# Nanobody swaps against a Streptomyces CPCC domain protein

Target, a cysteine-rich CPCC domain-containing protein from Streptomyces, or possibly one domain of it: MNKDPEYVCRICGFDFEDVATWECGFPQYVICICCGMESGLEDTDLEKVRNYRAEWVANGALWASPRHQPENWDVLAQMANISAGWR

Starting nanobody: QVQLQESGGGLVQPGGSLRLSCTASESITNIYKDGWYRQISGKERELVARILIELGIIDYSDSVKGRFTITRDNTKNTVYLQMNSLKRGDTAVYYCNAQSPDDDYFPVIWGQGTQVTVSS

A model of the two together, with the target as the first chain:
């Protein structure tokens, strides 16, 4: 189990910067403003992560909080942030 | 710094009711999520109920659907969890949290927890 904090959404690659989504192997119950998953709920294993991501992409990769979507957002560039273990 | 405080826990018989409150020390602007979670002894913390305010969605775990209700009273900076038809399996420490995505850090703040014990 990775003890280092995770700052990148396992689903969509959104970078929370200073807010950990997982810490010391424990979820922080943070909702990703991009894909809408909550750490500890939809991202607890690879099958759940891949199922959520597939549905999110199929529905157009929409932001759960659209006002936070950056200008010129590139979904593929963001998904490149996803660590190999969660792809 | 905003703090959350849970109250309303206690001892209740099976089939009874309790109402938990989660009061913020000051108004939280642009709340994205209010949540109630519980930790049953020997288990990991689990979702009980959440309000996704921007989306207008309320989610309940399957184990509490139809028995528990989450509501928010903005005038009192308080989120409630009405717990009806309580079962021994609902015995846990109950925690509330809130998330505001308008902060650069998107922080989640937590209460300290309140014990609910369902026993005869």
């Amino acid at each position: 189990m990775n003890k280092d904090p995770e700052y990148v959404c396992r689903i969509c690659g959104f970078d929370f910067e200073d807010v950990a989504t997982w810490e010391c192997g424990f979820p922080q119950y943070v909702i990703c403003i991009c894909c809408g998953m909550e750490s500890g709920l939809e991202d607890t294993d690879l099958e759940k992560v891949r199922n959520y991501r597939a549905e999110w992409v199929a529905n157009g990769a929409l932001w759960a909080s659209p006002r936070h979507q950056p200008e010129n957002w590139d979904v593929l560039a963001q998904m490149a942030n996803i660590s190999a273990g969660w792809r | 710094q905003v703090q959350l405080q849970e109250s309303g826990g206690g001892l209740v018989q099976p089939g009874g009711s309790l109402r938990l409150s989660c009061t913020a020390s000051e108004s939280i602007t642009n709340i994205y999520k209010d949540g109630w979670y519980r930790q049953i002894s020997g288990k990991e913390r689990e979702l009980v109920a959440r309000i996704l305010i921007e989306l207008g969605i309320i989610d309940y775990s399957d184990s509490v659907k139809g028995r528990f209700t989450i509501t928010r009273d903005n005038t009192k900076n308080t989120v409630y969890l009405q717990m009806n038809s309580l079962k021994r399996g609902d015995t846990a420490v109950y925690y509330c949290n809130a998330q505001s995505p308008d902060d650069d850090y998107f922080p989640v703040i937590w209460g300290q927890g309140t014990q609910v014990t369902v026993s005869s």

The site centres on target strand residues Y29, V30, I31 and E38, bordered by loops and by helical R67 and H68. At the start, binder K33, Y37 and R50 meet the acidic target E38, while binder Y37, R45 and W110 surround target Y29. In CDR3, binder Q99, P101, F106 and V108 together cover target V30, I31, I33 and H68.

All structures and binding outcomes here are computed predictions, not measurements. Numbering is sequential along each chain and follows no antibody scheme. Every swap is made in the binder, and each round is compared with the parent, the best design so far.

## Round 1

What does K33->R/P101->V/P107->Y/V108->S do?

Prediction: The variant is predicted to bind much more weakly, and its placement is uncertain. In the parent, binder K33 forms a salt bridge with target E38 and a hydrogen bond to the target Y29 backbone, while binder V108 rests on target V30. Arginine may fit poorly and serine offers less nonpolar surface, but no single swap can be blamed.

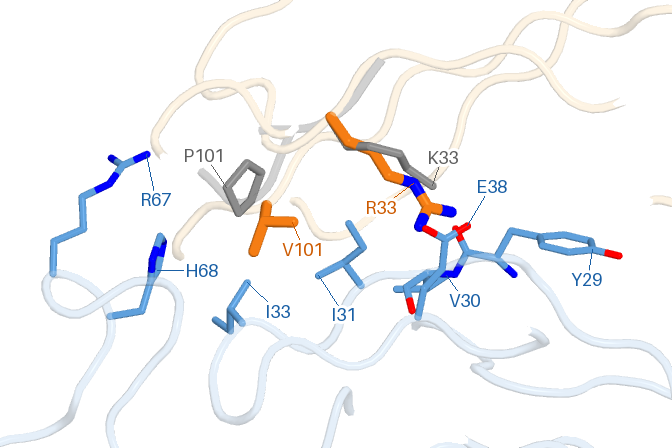
K33->R and P101->V laid onto the parent's pose near target Y29, E38 and H68, with old side chains gray, new ones orange and target residues blue. Throughout, dashed lines are the polar contacts of just the one model drawn; the discussion ignores those that don't recur across predictions.

## Round 2

How does N30->G/Q99->L/D104->P/F106->L fare?

Prediction: Modelled affinity falls sharply, so the parent stays. Binder L99 still touches target I31, but loses glutamine's hydrogen bond to that backbone and its contact with target V30. Binder P104 takes over target I33 and H68 from position 106. Leaving a backbone group without its partner may be costly, though the swaps are not separated.

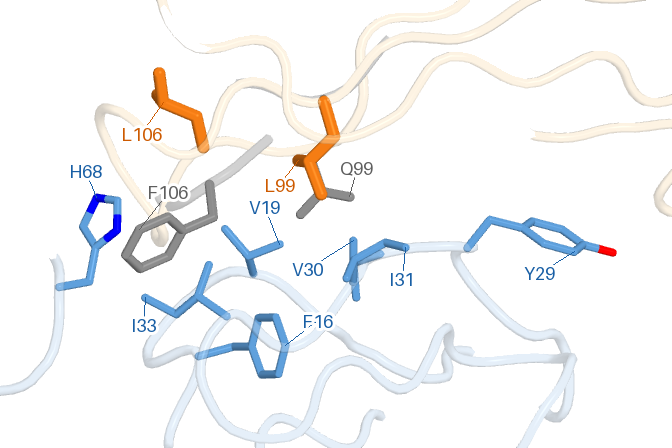
Q99->L and F106->L beside target V30, I31, I33 and H68.

## Round 3

What follows from Y105->F?

Prediction: Expected affinity is about the same, and the swap is not kept. Binder Y105 lies against target D18 and V19, whereas phenylalanine finds no lasting contact. Binder F106 also loses target I33. These loop contacts appear to contribute little.

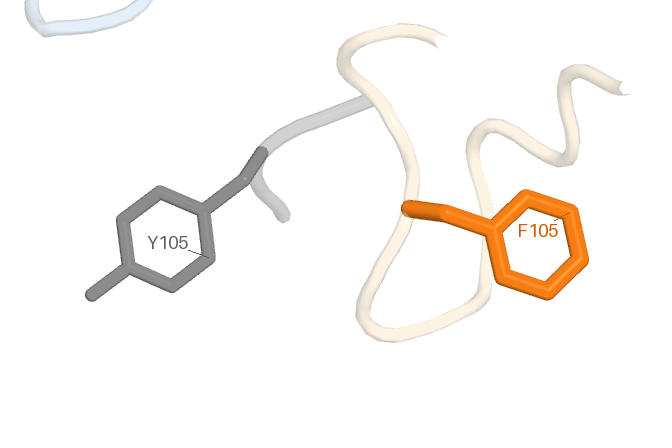
Y105->F, with the parent laid onto the new pose and no target residue near enough to draw.

## Round 4

What is the effect of Y32->S?

Prediction: The variant is predicted to bind about as tightly as the parent, which is retained. The tyrosine ring rests on target I31, and the small serine loses that contact. Binder K33 and Q99 also cover target I31, which may make the ring dispensable.

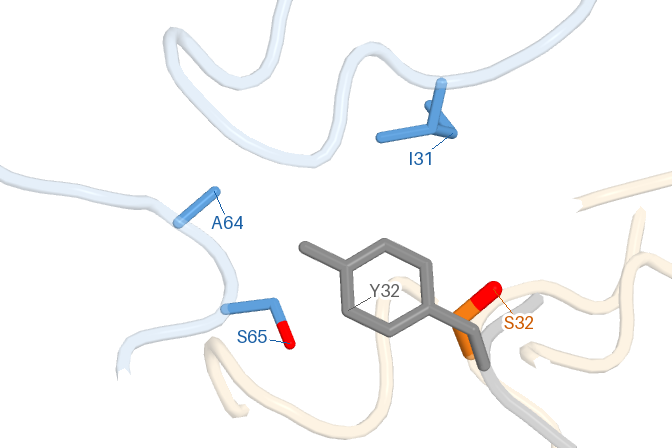
Y32->S near target I31, A64 and S65.

## Round 5

How does L52->I/Q99->L/F106->I/V108->L compare with the parent?

Prediction: Computed affinity falls steeply, no reliable pose emerges, and the swaps are dropped. Three of them exchange one nonpolar shape for another. The fourth again removes the amide of binder Q99, which bonds to the target I31 backbone. That makes it a suspect, although position 106 has also changed both times.

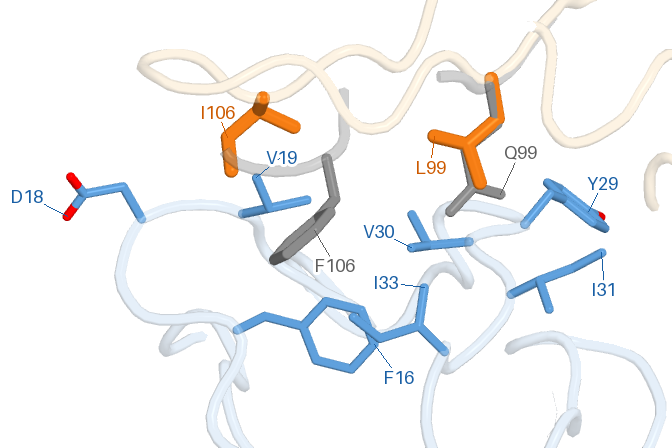
Q99->L and F106->I laid onto the parent's pose near target V30, I31 and I33.

## Round 6

What happens with N30->W/Q99->L/F106->L?

Prediction: This design is expected to bind far more weakly, and the parent stands. Binder N30 only grazes target R67, whereas binder Q99 lies along target V30 and I31 and binder F106 meets target I33 and H68. The variant cannot be placed with confidence, so its contacts are unknown, but the result again fits a need for glutamine at 99.

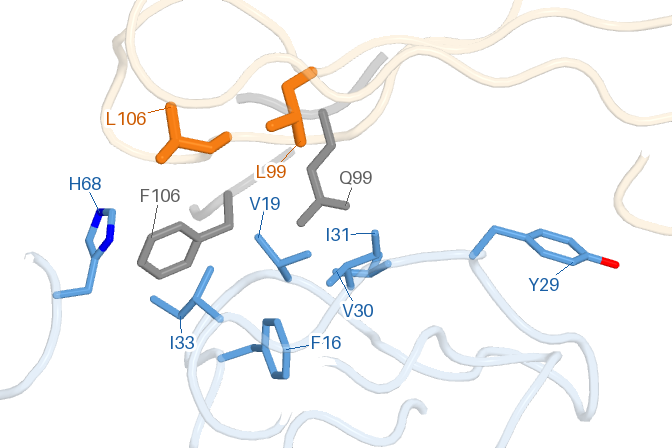
F106->L and Q99->L laid onto the parent's pose near target V30, I31, I33 and H68.

## Round 7

What does P101->V do alone?

Prediction: Modelled affinity rises, and the variant becomes the parent. Proline touches target H68, while valine reaches both H68 and I33. Binder F106 gains target F16, although binder R50 loses its salt bridge to target E42. The branched side chain probably fits this largely nonpolar patch better. In Round 1, the accompanying swaps masked its value.

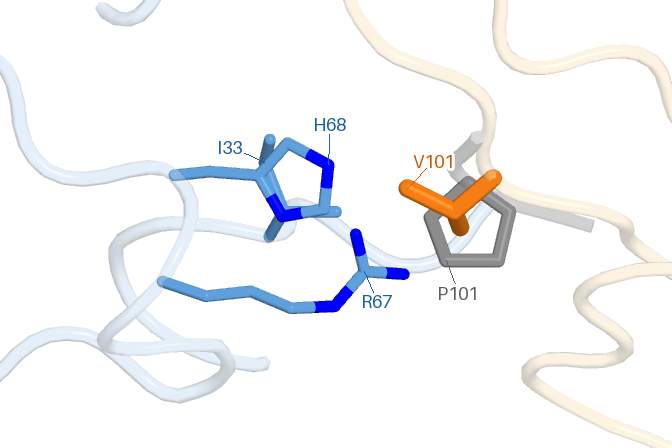
P101->V beside target I33, R67 and H68.

## Round 8

How does the design respond to F106->I?

Prediction: Computed affinity hardly moves, and the parent is unchanged. The phenyl ring contacts target F14, F16 and I33, and isoleucine holds none of them steadily. Binder Y32 also loses target S65. The contacts alone would suggest a penalty, so they do not explain this result.

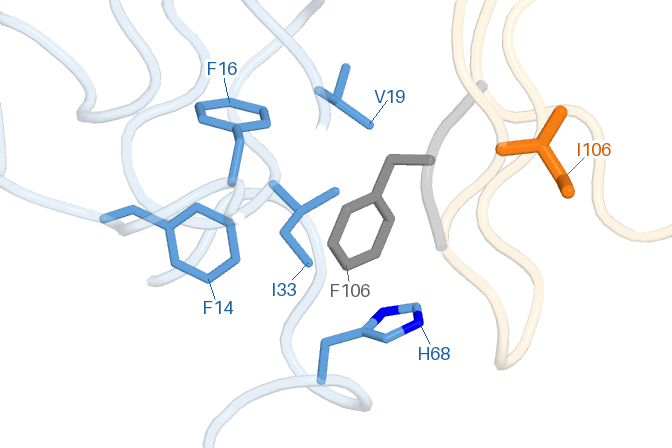
F106->I near target F14, F16 and I33.

## Round 9

What comes of L52->I/G56->N/V108->N?

Prediction: The variant is predicted to bind more tightly, and all three swaps carry forward. Binder N108 keeps valine's contact with target V30 and adds a hydrogen bond to the target Q28 backbone. Binder I52 settles against target I31, which leucine only brushed, while binder N56 has no stable partner. Either new contact could account for the gain.

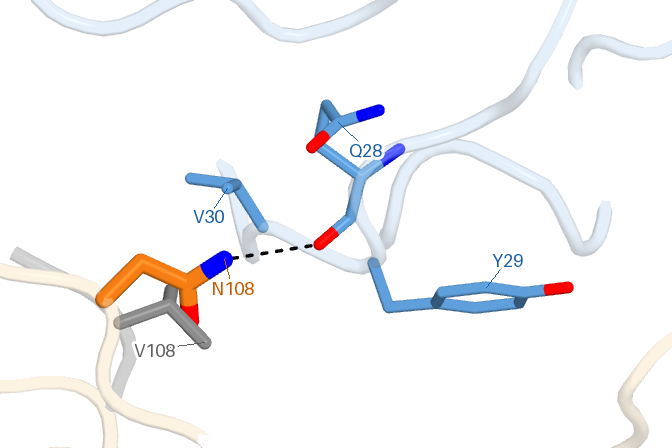
V108->N beside target Q28, Y29 and V30.

## Round 10

Where does F106->V leave the design?

Prediction: Expected affinity stays roughly level, so the parent keeps phenylalanine. Its ring touches target F14, F16, V19 and I33, while valine merely skims V19. As in Round 8, a side chain with many neighbours appears to be replaceable.

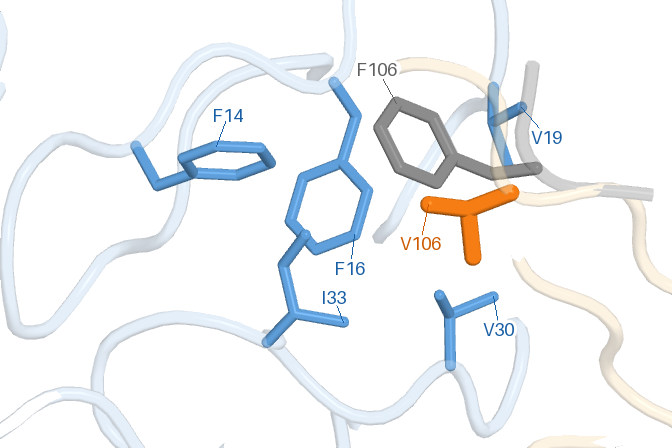
F106->V near target F14, F16, V19 and I33.

## Round 11

What results from Y32->R/K33->R/N97->D/F106->E?

Prediction: Much weaker binding is predicted, with no dependable pose, and the set is discarded. Charges replace binder Y32 and F106, whose rings face nonpolar target residues such as I31, I33 and F16. Uncharged replacements were tolerated at both positions, so burying charge may be the problem. Disturbing binder K33 at target E38 is another candidate.

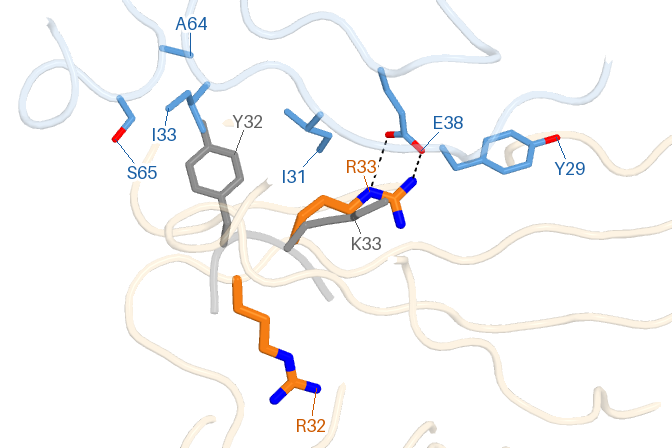
K33->R and Y32->R near target Y29, I31, E38 and S65.

## Round 12

How does K33->F/V101->Y/N108->Q perform?

Prediction: Modelled affinity falls a long way, and the parent remains. Phenylalanine cannot reproduce lysine's salt bridge to target E38, tyrosine may crowd target I33 and H68, and glutamine may be too long for asparagine's bond to target Q28. These are inferences from the parent, since the variant has no trustworthy pose.

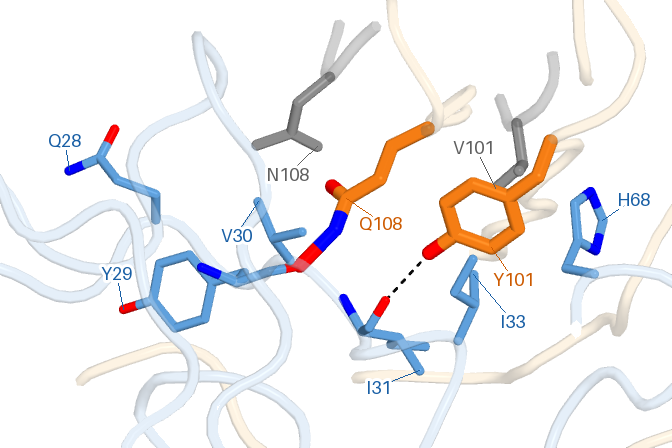
V101->Y and N108->Q near target Q28, V30, I33 and H68.

## Round 13

What does N108->W change?

Prediction: The variant is predicted to bind far more weakly, so asparagine stays. Tryptophan lies against target V19, Q28 and V30 but gives up the backbone hydrogen bond. Binder F106 loses target F16 and V19, and binder Y32 loses target S65. Valine served at 108 without that bond, so the indole's bulk probably adds to the damage.

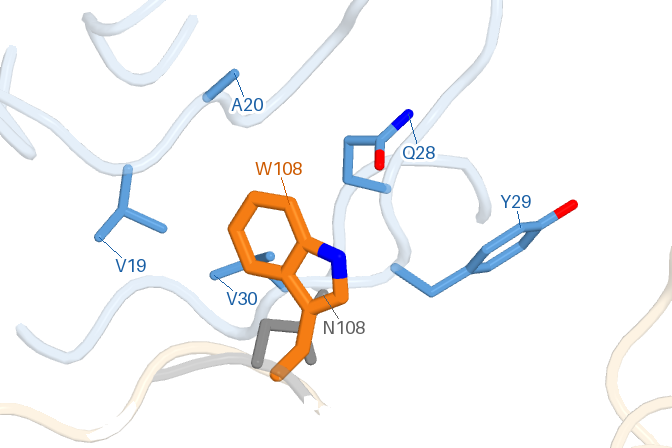
N108->W beside target V19, Q28 and V30.

## Round 14

What is the outcome of I57->K/D104->R/F106->V/P107->S?

Prediction: Computed affinity rises, making this the new parent. Binder V106 retains only target F16, binder R104 lightly brushes target F14 and H68, and binder K57 and S107 make no steady contact. The contacts do not explain the gain. Added positive charge might suit a target rich in acidic residues, but no variant isolates that effect.

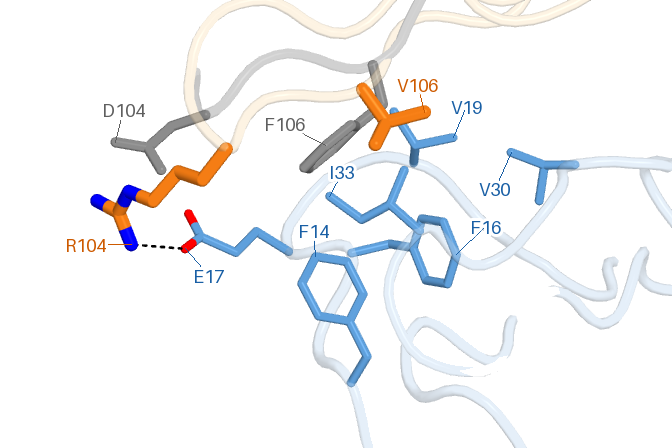
F106->V and D104->R near target F14, F16, E17 and V19.

## Round 15

How does R50->M/V101->A/V106->L/S107->K turn out?

Prediction: Expected affinity falls heavily, the pose is unresolved, and nothing is kept. Methionine cannot replace the salt bridge from binder R50 to target E38, and alanine offers less surface than valine to target I33 and H68. Both losses are plausible causes, though the other swaps may contribute.

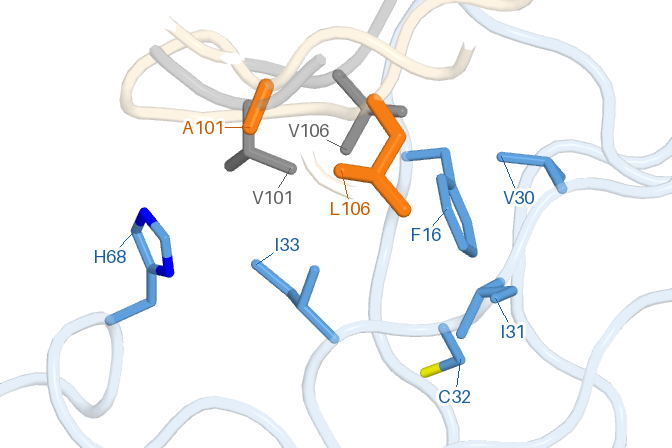
V106->L and V101->A laid onto the parent's pose near target F16, I33 and H68.

## Round 16

What happens with R50->G?

Prediction: The design is predicted to bind more weakly, and arginine is retained. Glycine loses both the salt bridge to target E38 and the packing against target I31. Binder Y37 also stops packing against target E38, and a new contact between binder R104 and target P70 does not compensate. Arginine's charge and reach both seem suited to this spot.

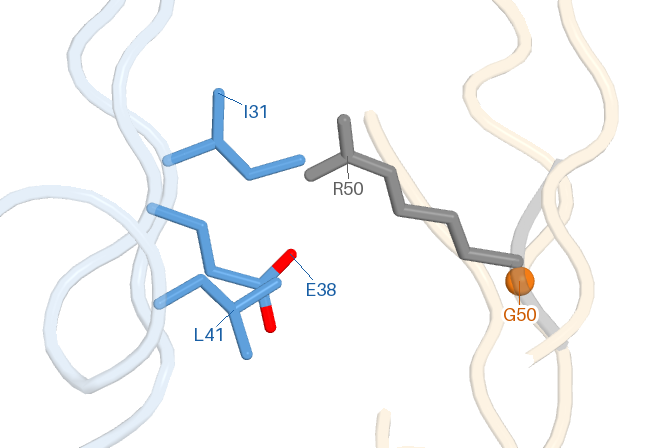
R50->G near target I31, E38 and L41.

## Round 17

What difference does T29->S/D34->I/Y105->K make?

Prediction: Modelled affinity is essentially unchanged, and the swaps are not adopted. Binder K105 forms a salt bridge with target E17, where the parent's tyrosine has no lasting partner. Binder R104 gains contacts with target H68 and P70, while binder positions 29 and 34 stay unengaged. A peripheral salt bridge may add little because water competes for both charges.

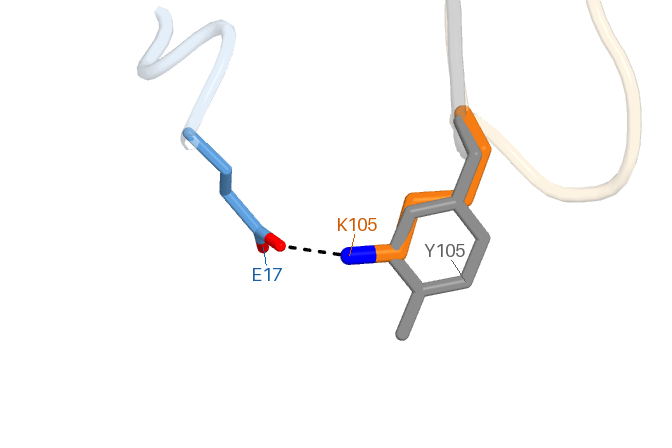
Y105->K beside target E17.

## Round 18

How does Y32->V/Q99->R/V106->F/N108->D fare?

Prediction: Far weaker binding is expected, and the parent holds. The binder adopts a different pose, with its F106 against target I31, I33, A64 and S65. Binder R99 and D108 lack the parent's hydrogen bonds to the target I31 and Q28 backbones, and binder V32 only grazes target R67. Losing those bonds may let CDR3 shift, though the swaps cannot be judged separately.

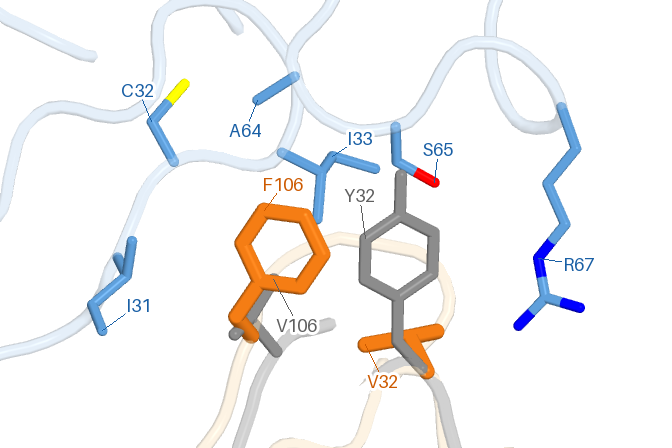
V106->F and Y32->V near target I31, I33, S65 and R67, with the parent laid onto the new pose.

## The resulting design

The best design overall comes from Round 14 and is predicted to bind much more tightly than the start, with a confidently modelled interface. It carries L52->I/G56->N/I57->K/P101->V/D104->R/F106->V/P107->S/V108->N.

Final sequence: QVQLQESGGGLVQPGGSLRLSCTASESITNIYKDGWYRQISGKERELVARIIIELNKIDYSDSVKGRFTITRDNTKNTVYLQMNSLKRGDTAVYYCNAQSVDDRYVSNIWGQGTQVTVSS

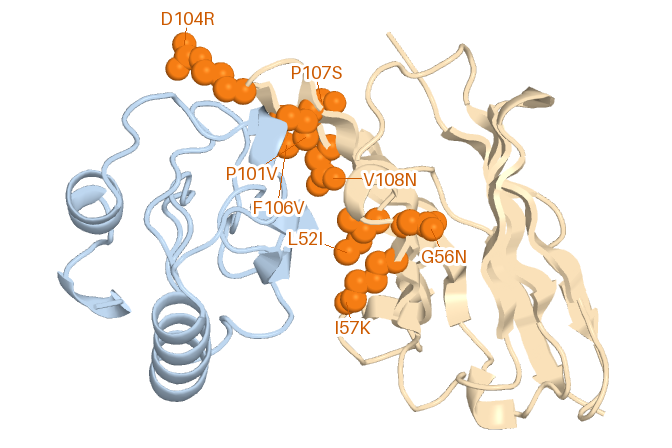
The whole final complex, with the target pale blue, the binder pale orange and side chains that differ from the start as orange spheres.

## What this target wants

The predictions favor positive charges and hydrogen-bond donors around target E38, supplied by binder K33, R50 and Y37. Of these, only R50 is tested alone. They also favor amides that reach the target backbone, binder Q99 to target I31 and binder N108 to target Q28, though much of that evidence comes from combined swaps.

Modest, branched nonpolar side chains suit the neighbouring surface. Binder V101 against target I33 and H68 is the one isolated gain, and binder I52 against target I31 belongs to a favorable set. Binder R45 and W110 on target Y29, binder L47 on target L41, and binder E54 on target S65 and R67 complete the core interface but are never varied.

Binder positions 32, 105 and 106 tolerate the single uncharged swaps tried. The predictions argue against a bulky ring at 108 or stripping the side chain from 50, and every combination that replaces binder K33 or Q99 is predicted to bind much more weakly.